Researcher: How does a small protein grip a surface where acidic side chains crowd around exposed hydrophobic ones? That is the problem on this target, a SUKH-4 family immunity protein from Micrococcaceae.

The target sequence is: MNDDQIAEGLAPLVPIGLEDIPLDGNWLEPPFNNDESGRAVIFNDGDFQFVAVNRSTGAVYCVCEDDESLMASSLAQLVDIATVWGAIDRDSVGPEDDDADFAKVAIDFEQRLKKIDPAAARPNEFWSLYAEELSNSS

The starting minibinder, of 87 residues, is: MSEEEREAEKVIEKYGEKLEKKLGEREFRELQRKVVEKYARRGKTAEEALKIVIANLIGAIKRGSKLAQLYFGINAFVLLKEVEENA

Co-folded model of the target and the binder:
């Protein structure tokens, strides 16, 4: 995938949808720099983490030190997952969820995540972190 | 104190020091407010949120997830600052 194909794949999230992805940092614009593996860097948070797109497969990874987690197997799947996560937006969970419904919301998100991208739904991949946090907020 | 709890303290300190070098005072206070408000909307005080986040951090250490350690370590550091400031 070239930079134009990557930018086109992300276009449904620009600008509002990218803010629903739970990363604090800078979402980048083309031309994209490459990481050591030749993947396109589309997000940077200084020394903490970055997000890279595999140009051969379209898979999207969040990278921290010597570790990485799968965000999505493709840009299209990333769009769908981010849309689902944005719809349950952590600041739109209303007072009725005071009754410890966060575990149910987390289960629902994980079920929807698994339907969209089974690989990204595996334990210890990117979104499992935020589902875990949400579940434990009960 | 368990080995995981001692490791959690090290992770919090590591990312806390990096965060303080990366952010100015204003940016740090904005992050602090954002984290506190996130848990407040879920009905949690900063002290309750801190306990939750430390438990999550210990889990992240046990499974070897650096990305989860980064996320929960930063949240724990910020919540610790909030708790200490309001003690």
């Amino acid at each position: 995938m070239n930079d134009d194909q990557i930018a086109e794949g992300l276009a449904p999230l620009v600008p509002i949808g990218l803010e629903d992805i739970p990363l604090d940092g800078n979402w980048l614009e083309p031309p994209f720099n490459n990481d050591e593996s030749g993947r396109a860097v589309i997000f940077n948070d200084g020394d903490f983490q970055f997000v890279a797109v595999n140009r051969s497969t379209g898979a999207v990874y969040c990278v921290c030190e010597d570790d990485e987690s799968l965000m999505a197997s493709s840009l299209a799947q990333l769009v769908d997952i981010a849309t689902v996560w944005g719809a349950i937006d952590r600041d739109s969970v209303g007072p009725e969820d005071d009754d410890a419904d966060f575990a149910k919301v987390a289960i629902d998100f994980e079920q929807r995540l698994k339907k969209i991208d089974p690989a990204a739904a595996r334990p210890n991949e990117f979104w499992s972190l935020y589902a875990e946090e949400l579940s434990n907020s009960s | 104190m368990s080995e995981e709890e001692r490791e959690a303290e090290k992770v919090i300190e590591k990312y806390g020091e990096k965060l303080e070098k990366k952010l100015g005072e204003r940016e740090f206070r904005e992050l602090q407010r954002k984290v506190v408000e996130k848990y407040a909307r879920r009905g949690k005080t900063a002290e309750e949120a801190l306990k939750i986040v430390i438990a999550n951090l210990i889990g992240a250490i046990k499974r070897g997830s650096k990305l989860a350690q980064l996320y929960f370590g930063i949240n724990a550091f910020v919540l610790l600052k909030e708790v200490e400031e309001n003690a």

Modeller: It has to cover nonpolar surface without stranding charges away from water or a partner. Every structure and outcome here is computed rather than measured.

Researcher: Each candidate changes the running best, initially the starting binder. Would K to M at position 18, with R to M at position 42, compromise its hold?

Modeller: Yes, the predicted hold weakens. In helix 1, M18 keeps lysine's contact with target F48 and adds D47. In helix 2, M42 still meets target F102 but trades arginine's packing and hydrogen bond with S137 for contact with L134. Losing that bond may matter, though the two changes are not separated.

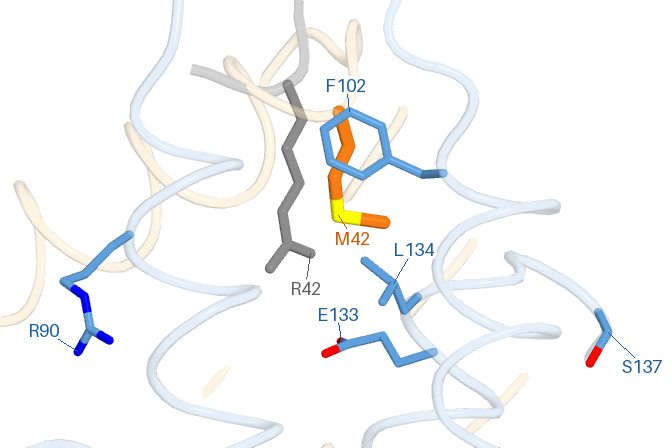
R to M at position 42 near target F102, L134 and S137, with the old side chain gray, the new orange and target residues blue. Here and below, any dashes link polar atoms that lie close in one sampled model; the description keeps to bonds found in a majority of the models.

Researcher: Could L to F at position 31, with S to Y at position 65, boost binding?

Modeller: No, predicted binding drops sharply. Binder L31 in helix 2 only grazes target D24, as loop residue S65 does target D67. The candidate has no reliable docked structure, so crowding by either new ring is only a guess.

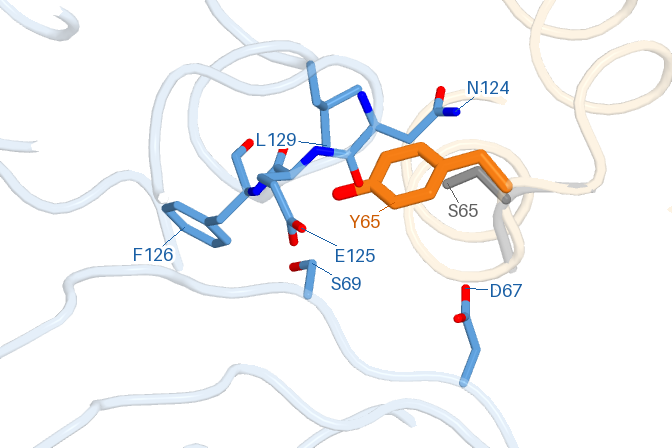
S to Y at position 65, overlaid on the earlier design's pose, near target D67 and N124.

Researcher: With R to G at position 42, is binding weaker or stronger than in the running best?

Modeller: Far weaker, by prediction, and the binder cannot be placed reliably. Glycine has no side chain to replace arginine's contacts with target F102 and S137, and it may also loosen helix 2.

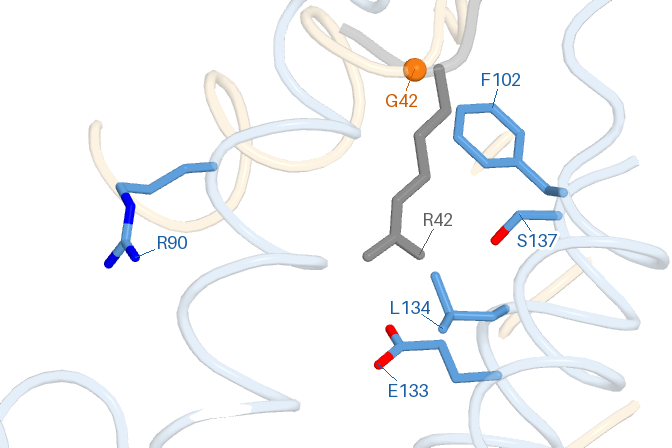
R to G at position 42, near target F102 and S137.

Researcher: Is Y to V at position 15 bad news for binding?

Modeller: Yes, modelled binding suffers badly. Y15 in the binder's first helix lies against target F48 and hydrogen-bonds to E65. No dependable pose emerges with valine, which is probably too short to cover that patch.

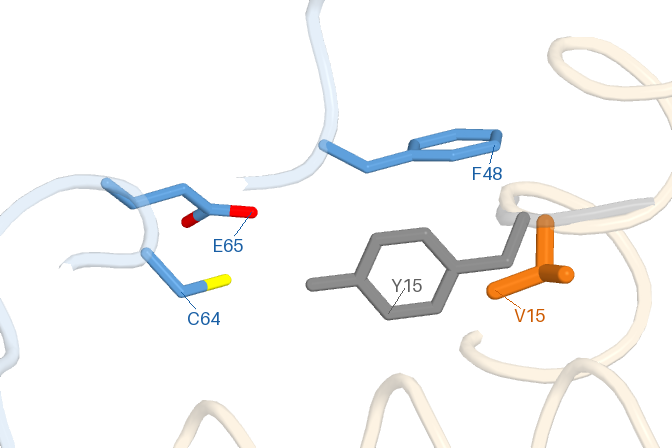
Y to V at position 15, overlaid on the earlier design's pose, near target F48, C64 and E65.

Researcher: Verdict on K to L at position 44?

Modeller: Strongly detrimental, as computed. This loop lysine hydrogen-bonds to the backbone of target S138. Leucine's side chain cannot, which may contribute, although the resulting complex is too uncertain to inspect.

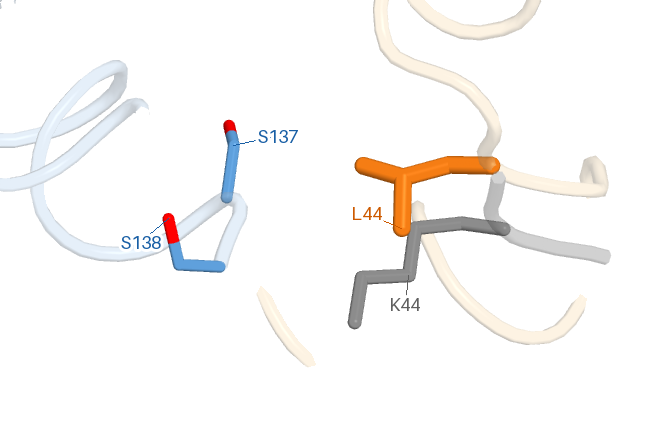
K to L at position 44, near target S137 and S138.

Researcher: Would F to Y at position 72 loosen the binder's hold?

Modeller: Unlikely; the hold is predicted to tighten, and this becomes the running best. The helix 4 ring still rests on target L129 and E133, while adding packing against E132 and hydrogen bonds to E132 and the L129 backbone. The hydroxyl apparently finds polar partners without sacrificing nonpolar contact.

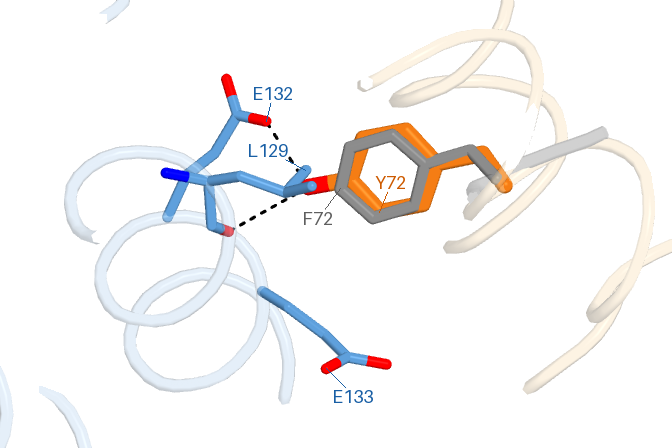
F to Y at position 72, near target L129, E132 and E133.

Researcher: Could K to Q at position 14 strengthen binding?

Modeller: No, expect a large reduction. The helix 1 lysine forms a salt bridge with target E65, whereas neutral glutamine finds no lasting partner. Binder K34 and K44 also lose their links to target D24 and S138. A new bridge from binder R42 to target E133 seemingly cannot compensate.

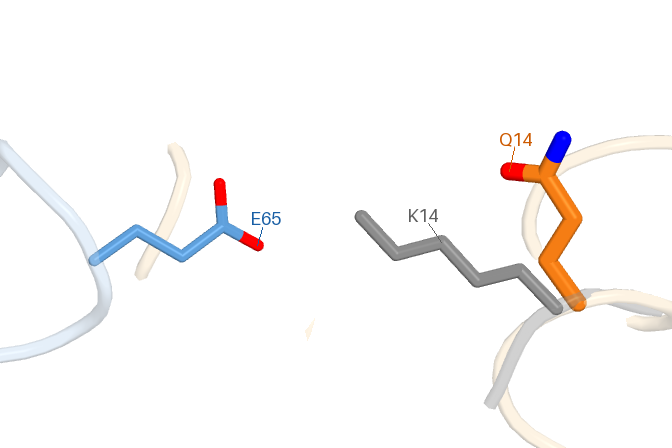
K to Q at position 14, near target E65.

Researcher: Does the candidate with R to Q at position 42 bind less or more tightly than the running best?

Modeller: Less tightly, in the prediction. Glutamine only brushes target F102 and N136, and arginine's hydrogen bond to target S137 is gone. Taken with methionine and glycine, this suggests the position needs both reach and a charged, hydrogen-bonding tip.

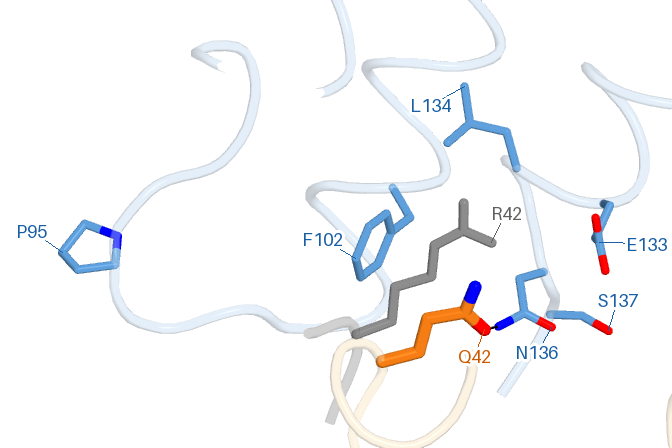
R to Q at position 42, near target F102, N136 and S137.

Researcher: Is K to R at position 21, with S to D at position 65, bad news?

Modeller: Yes, predicted binding suffers greatly. Neither residue at binder position 21, in helix 1, steadily contacts the target. Binder D65, however, puts negative charge beside target D67, and binder Y71 loses its hydrogen bond to target E133. Repulsion is plausible, but neither change is tested alone.

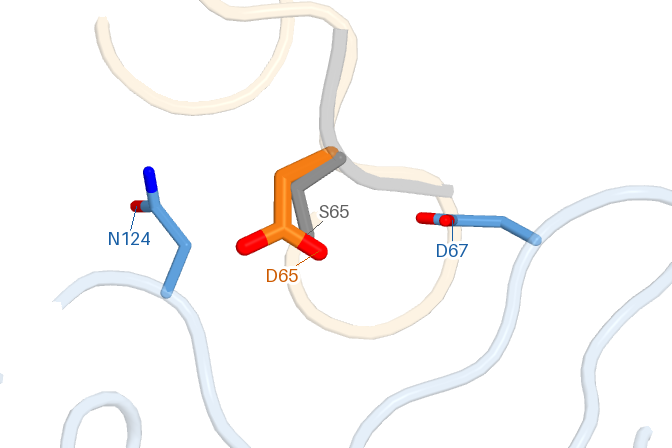
S to D at position 65, near target D67 and N124.

Researcher: Verdict on K to M at position 66, with I to V at position 74?

Modeller: About neutral, as modelled, so neither is kept. Both sit in helix 4. Binder M66 preserves the packing and hydrogen bond with target D67, presumably because that bond uses the binder's backbone. The smaller V74 still reaches target F48.

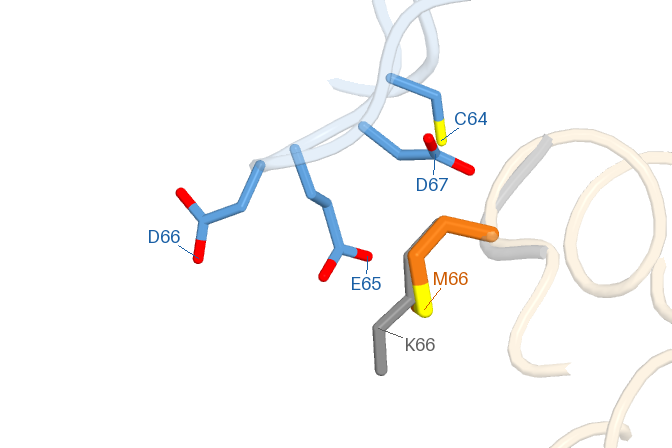
K to M at position 66, near target C64, E65 and D67.

Researcher: Would L to E at position 31 compromise the hold?

Modeller: Unlikely; the predicted hold stays about the same, and leucine is retained. Glutamate replaces a marginal contact with a like charge near target D24. Perhaps water screens the repulsion at this lightly engaged position.

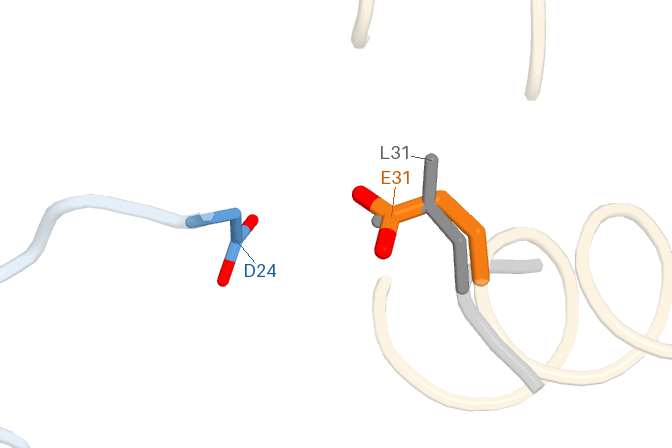
L to E at position 31, near target D24.

Researcher: Could Y to W at position 71 boost binding?

Modeller: No, it is predicted to reduce it. Like tyrosine, tryptophan reaches from helix 4 to target L129, Y130 and E133, but it lacks the hydrogen bond to E133. Nearby binder L67 also shifts its contacts, so the larger ring may fit awkwardly.

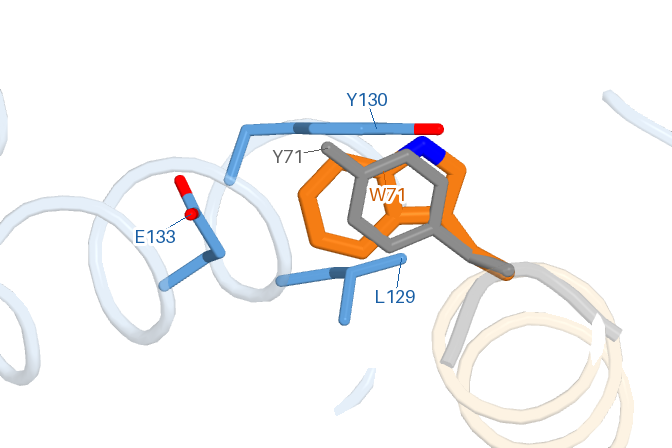
Y to W at position 71, near target L129, Y130 and E133.

Researcher: With A to L at position 68, is binding weaker or stronger?

Modeller: Much weaker, by prediction. This helix 4 alanine sits just within reach of target L129. Leucine may not fit the gap, though there is no trustworthy pose to confirm that.

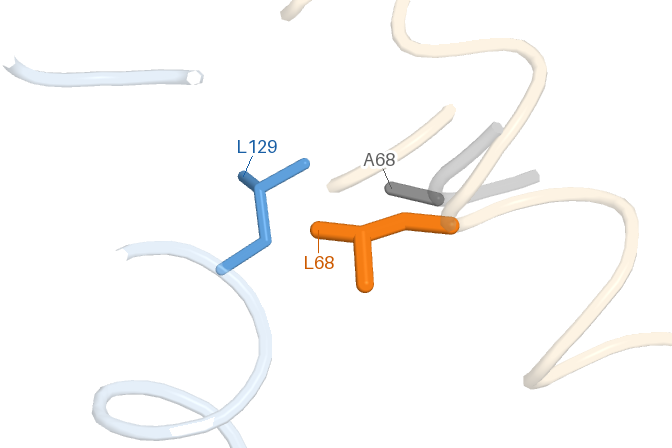
A to L at position 68, near target L129.

Researcher: Is Y to R at position 71 bad news for binding?

Modeller: No, the prediction is roughly neutral, and the running best stands. Arginine gives up tyrosine's contacts with target L129 and E133, but stays against Y130 and hydrogen-bonds to it. The bond to target E133 therefore looks replaceable.

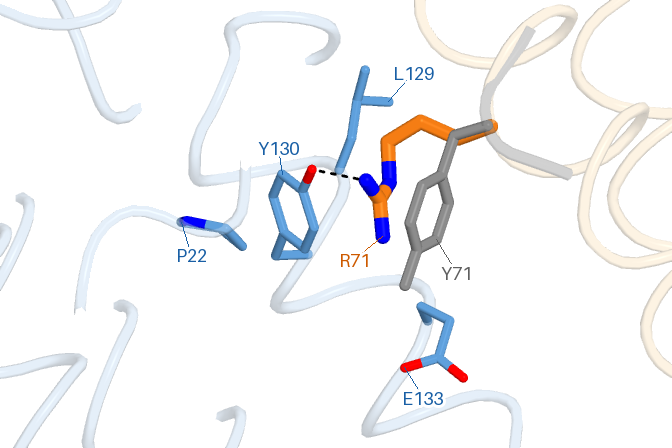
Y to R at position 71, near target L129, Y130 and E133.

Researcher: Verdict on Y to W at position 15, with L to R at position 80?

Modeller: Beneficial, as computed, and both join the running best. Binder W15 keeps target F48 and exchanges the hydrogen bond to E65 for packing against C64 and E65. Position 80, in helix 4, has no persistent target contact before or after. The broader ring is the likelier explanation, but the pairing leaves credit unsettled.

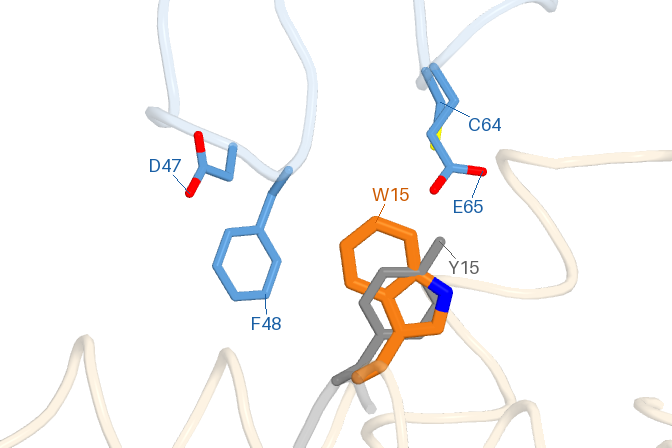
Y to W at position 15, near target F48, C64 and E65.

Researcher: Would Y to I at position 71 weaken the hold?

Modeller: Unlikely; the modelled hold tightens, and the change is kept. Isoleucine touches only target Y130, giving up L129 and E133. Elsewhere, binder R42 gains a salt bridge to target E133, binder K22 bonds to the backbone of target D24, and binder S65 meets target N124. Since tryptophan, arginine and isoleucine all lose the same hydrogen bond yet fare differently, shape may matter more, with a compact residue letting other contacts settle.

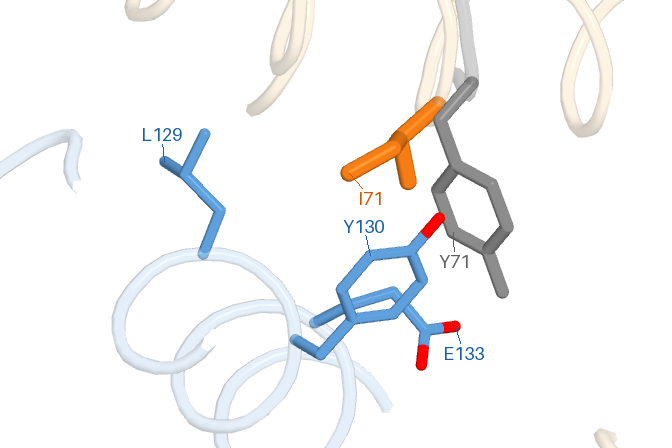
Y to I at position 71, near target L129, Y130 and E133.

Researcher: Which design is best overall?

Modeller: That last candidate, predicted to bind far better than the start, with a confidently modelled interface. It carries Y to W at position 15, Y to I at position 71, F to Y at position 72 and L to R at position 80.

Its sequence is: MSEEEREAEKVIEKWGEKLEKKLGEREFRELQRKVVEKYARRGKTAEEALKIVIANLIGAIKRGSKLAQLIYGINAFVLRKEVEENA

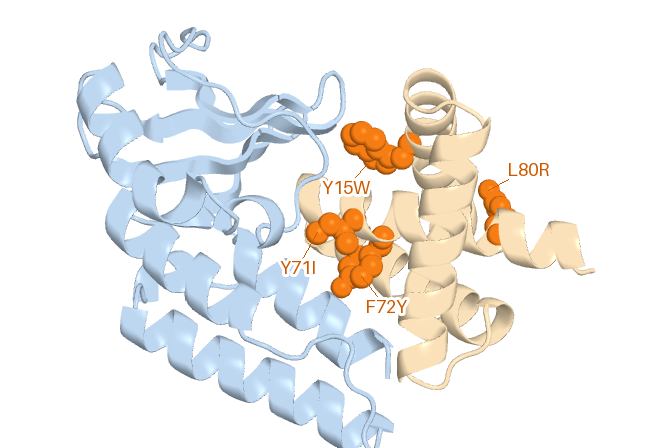
The whole final complex, with the target pale blue, the binder pale orange and side chains that differ from the start as orange spheres.

Researcher: What does this target want from a binder?

Modeller: The predictions favor hydrophobic packing bordered by positive charge. Around target F48, that means a large aromatic at binder position 15, supported by L19 and L70. Against the target helix bearing L129 and Y130, they favor binder L67, a small residue at 68, compact isoleucine at 71 and tyrosine at 72, whose hydroxyl can reach target E132.

Around that core, binder K14 pairs with target E65, binder K22 with target D45, binder K38 and R42 with target E133, binder K44 with target D99, and binder R63 with target E132. The predictions argue against removing the charge at binder positions 14, 42 or 44, shrinking 15, enlarging 68 or placing tryptophan at 71. Bulk or negative charge at 65 also looks risky, though that evidence comes only from paired changes.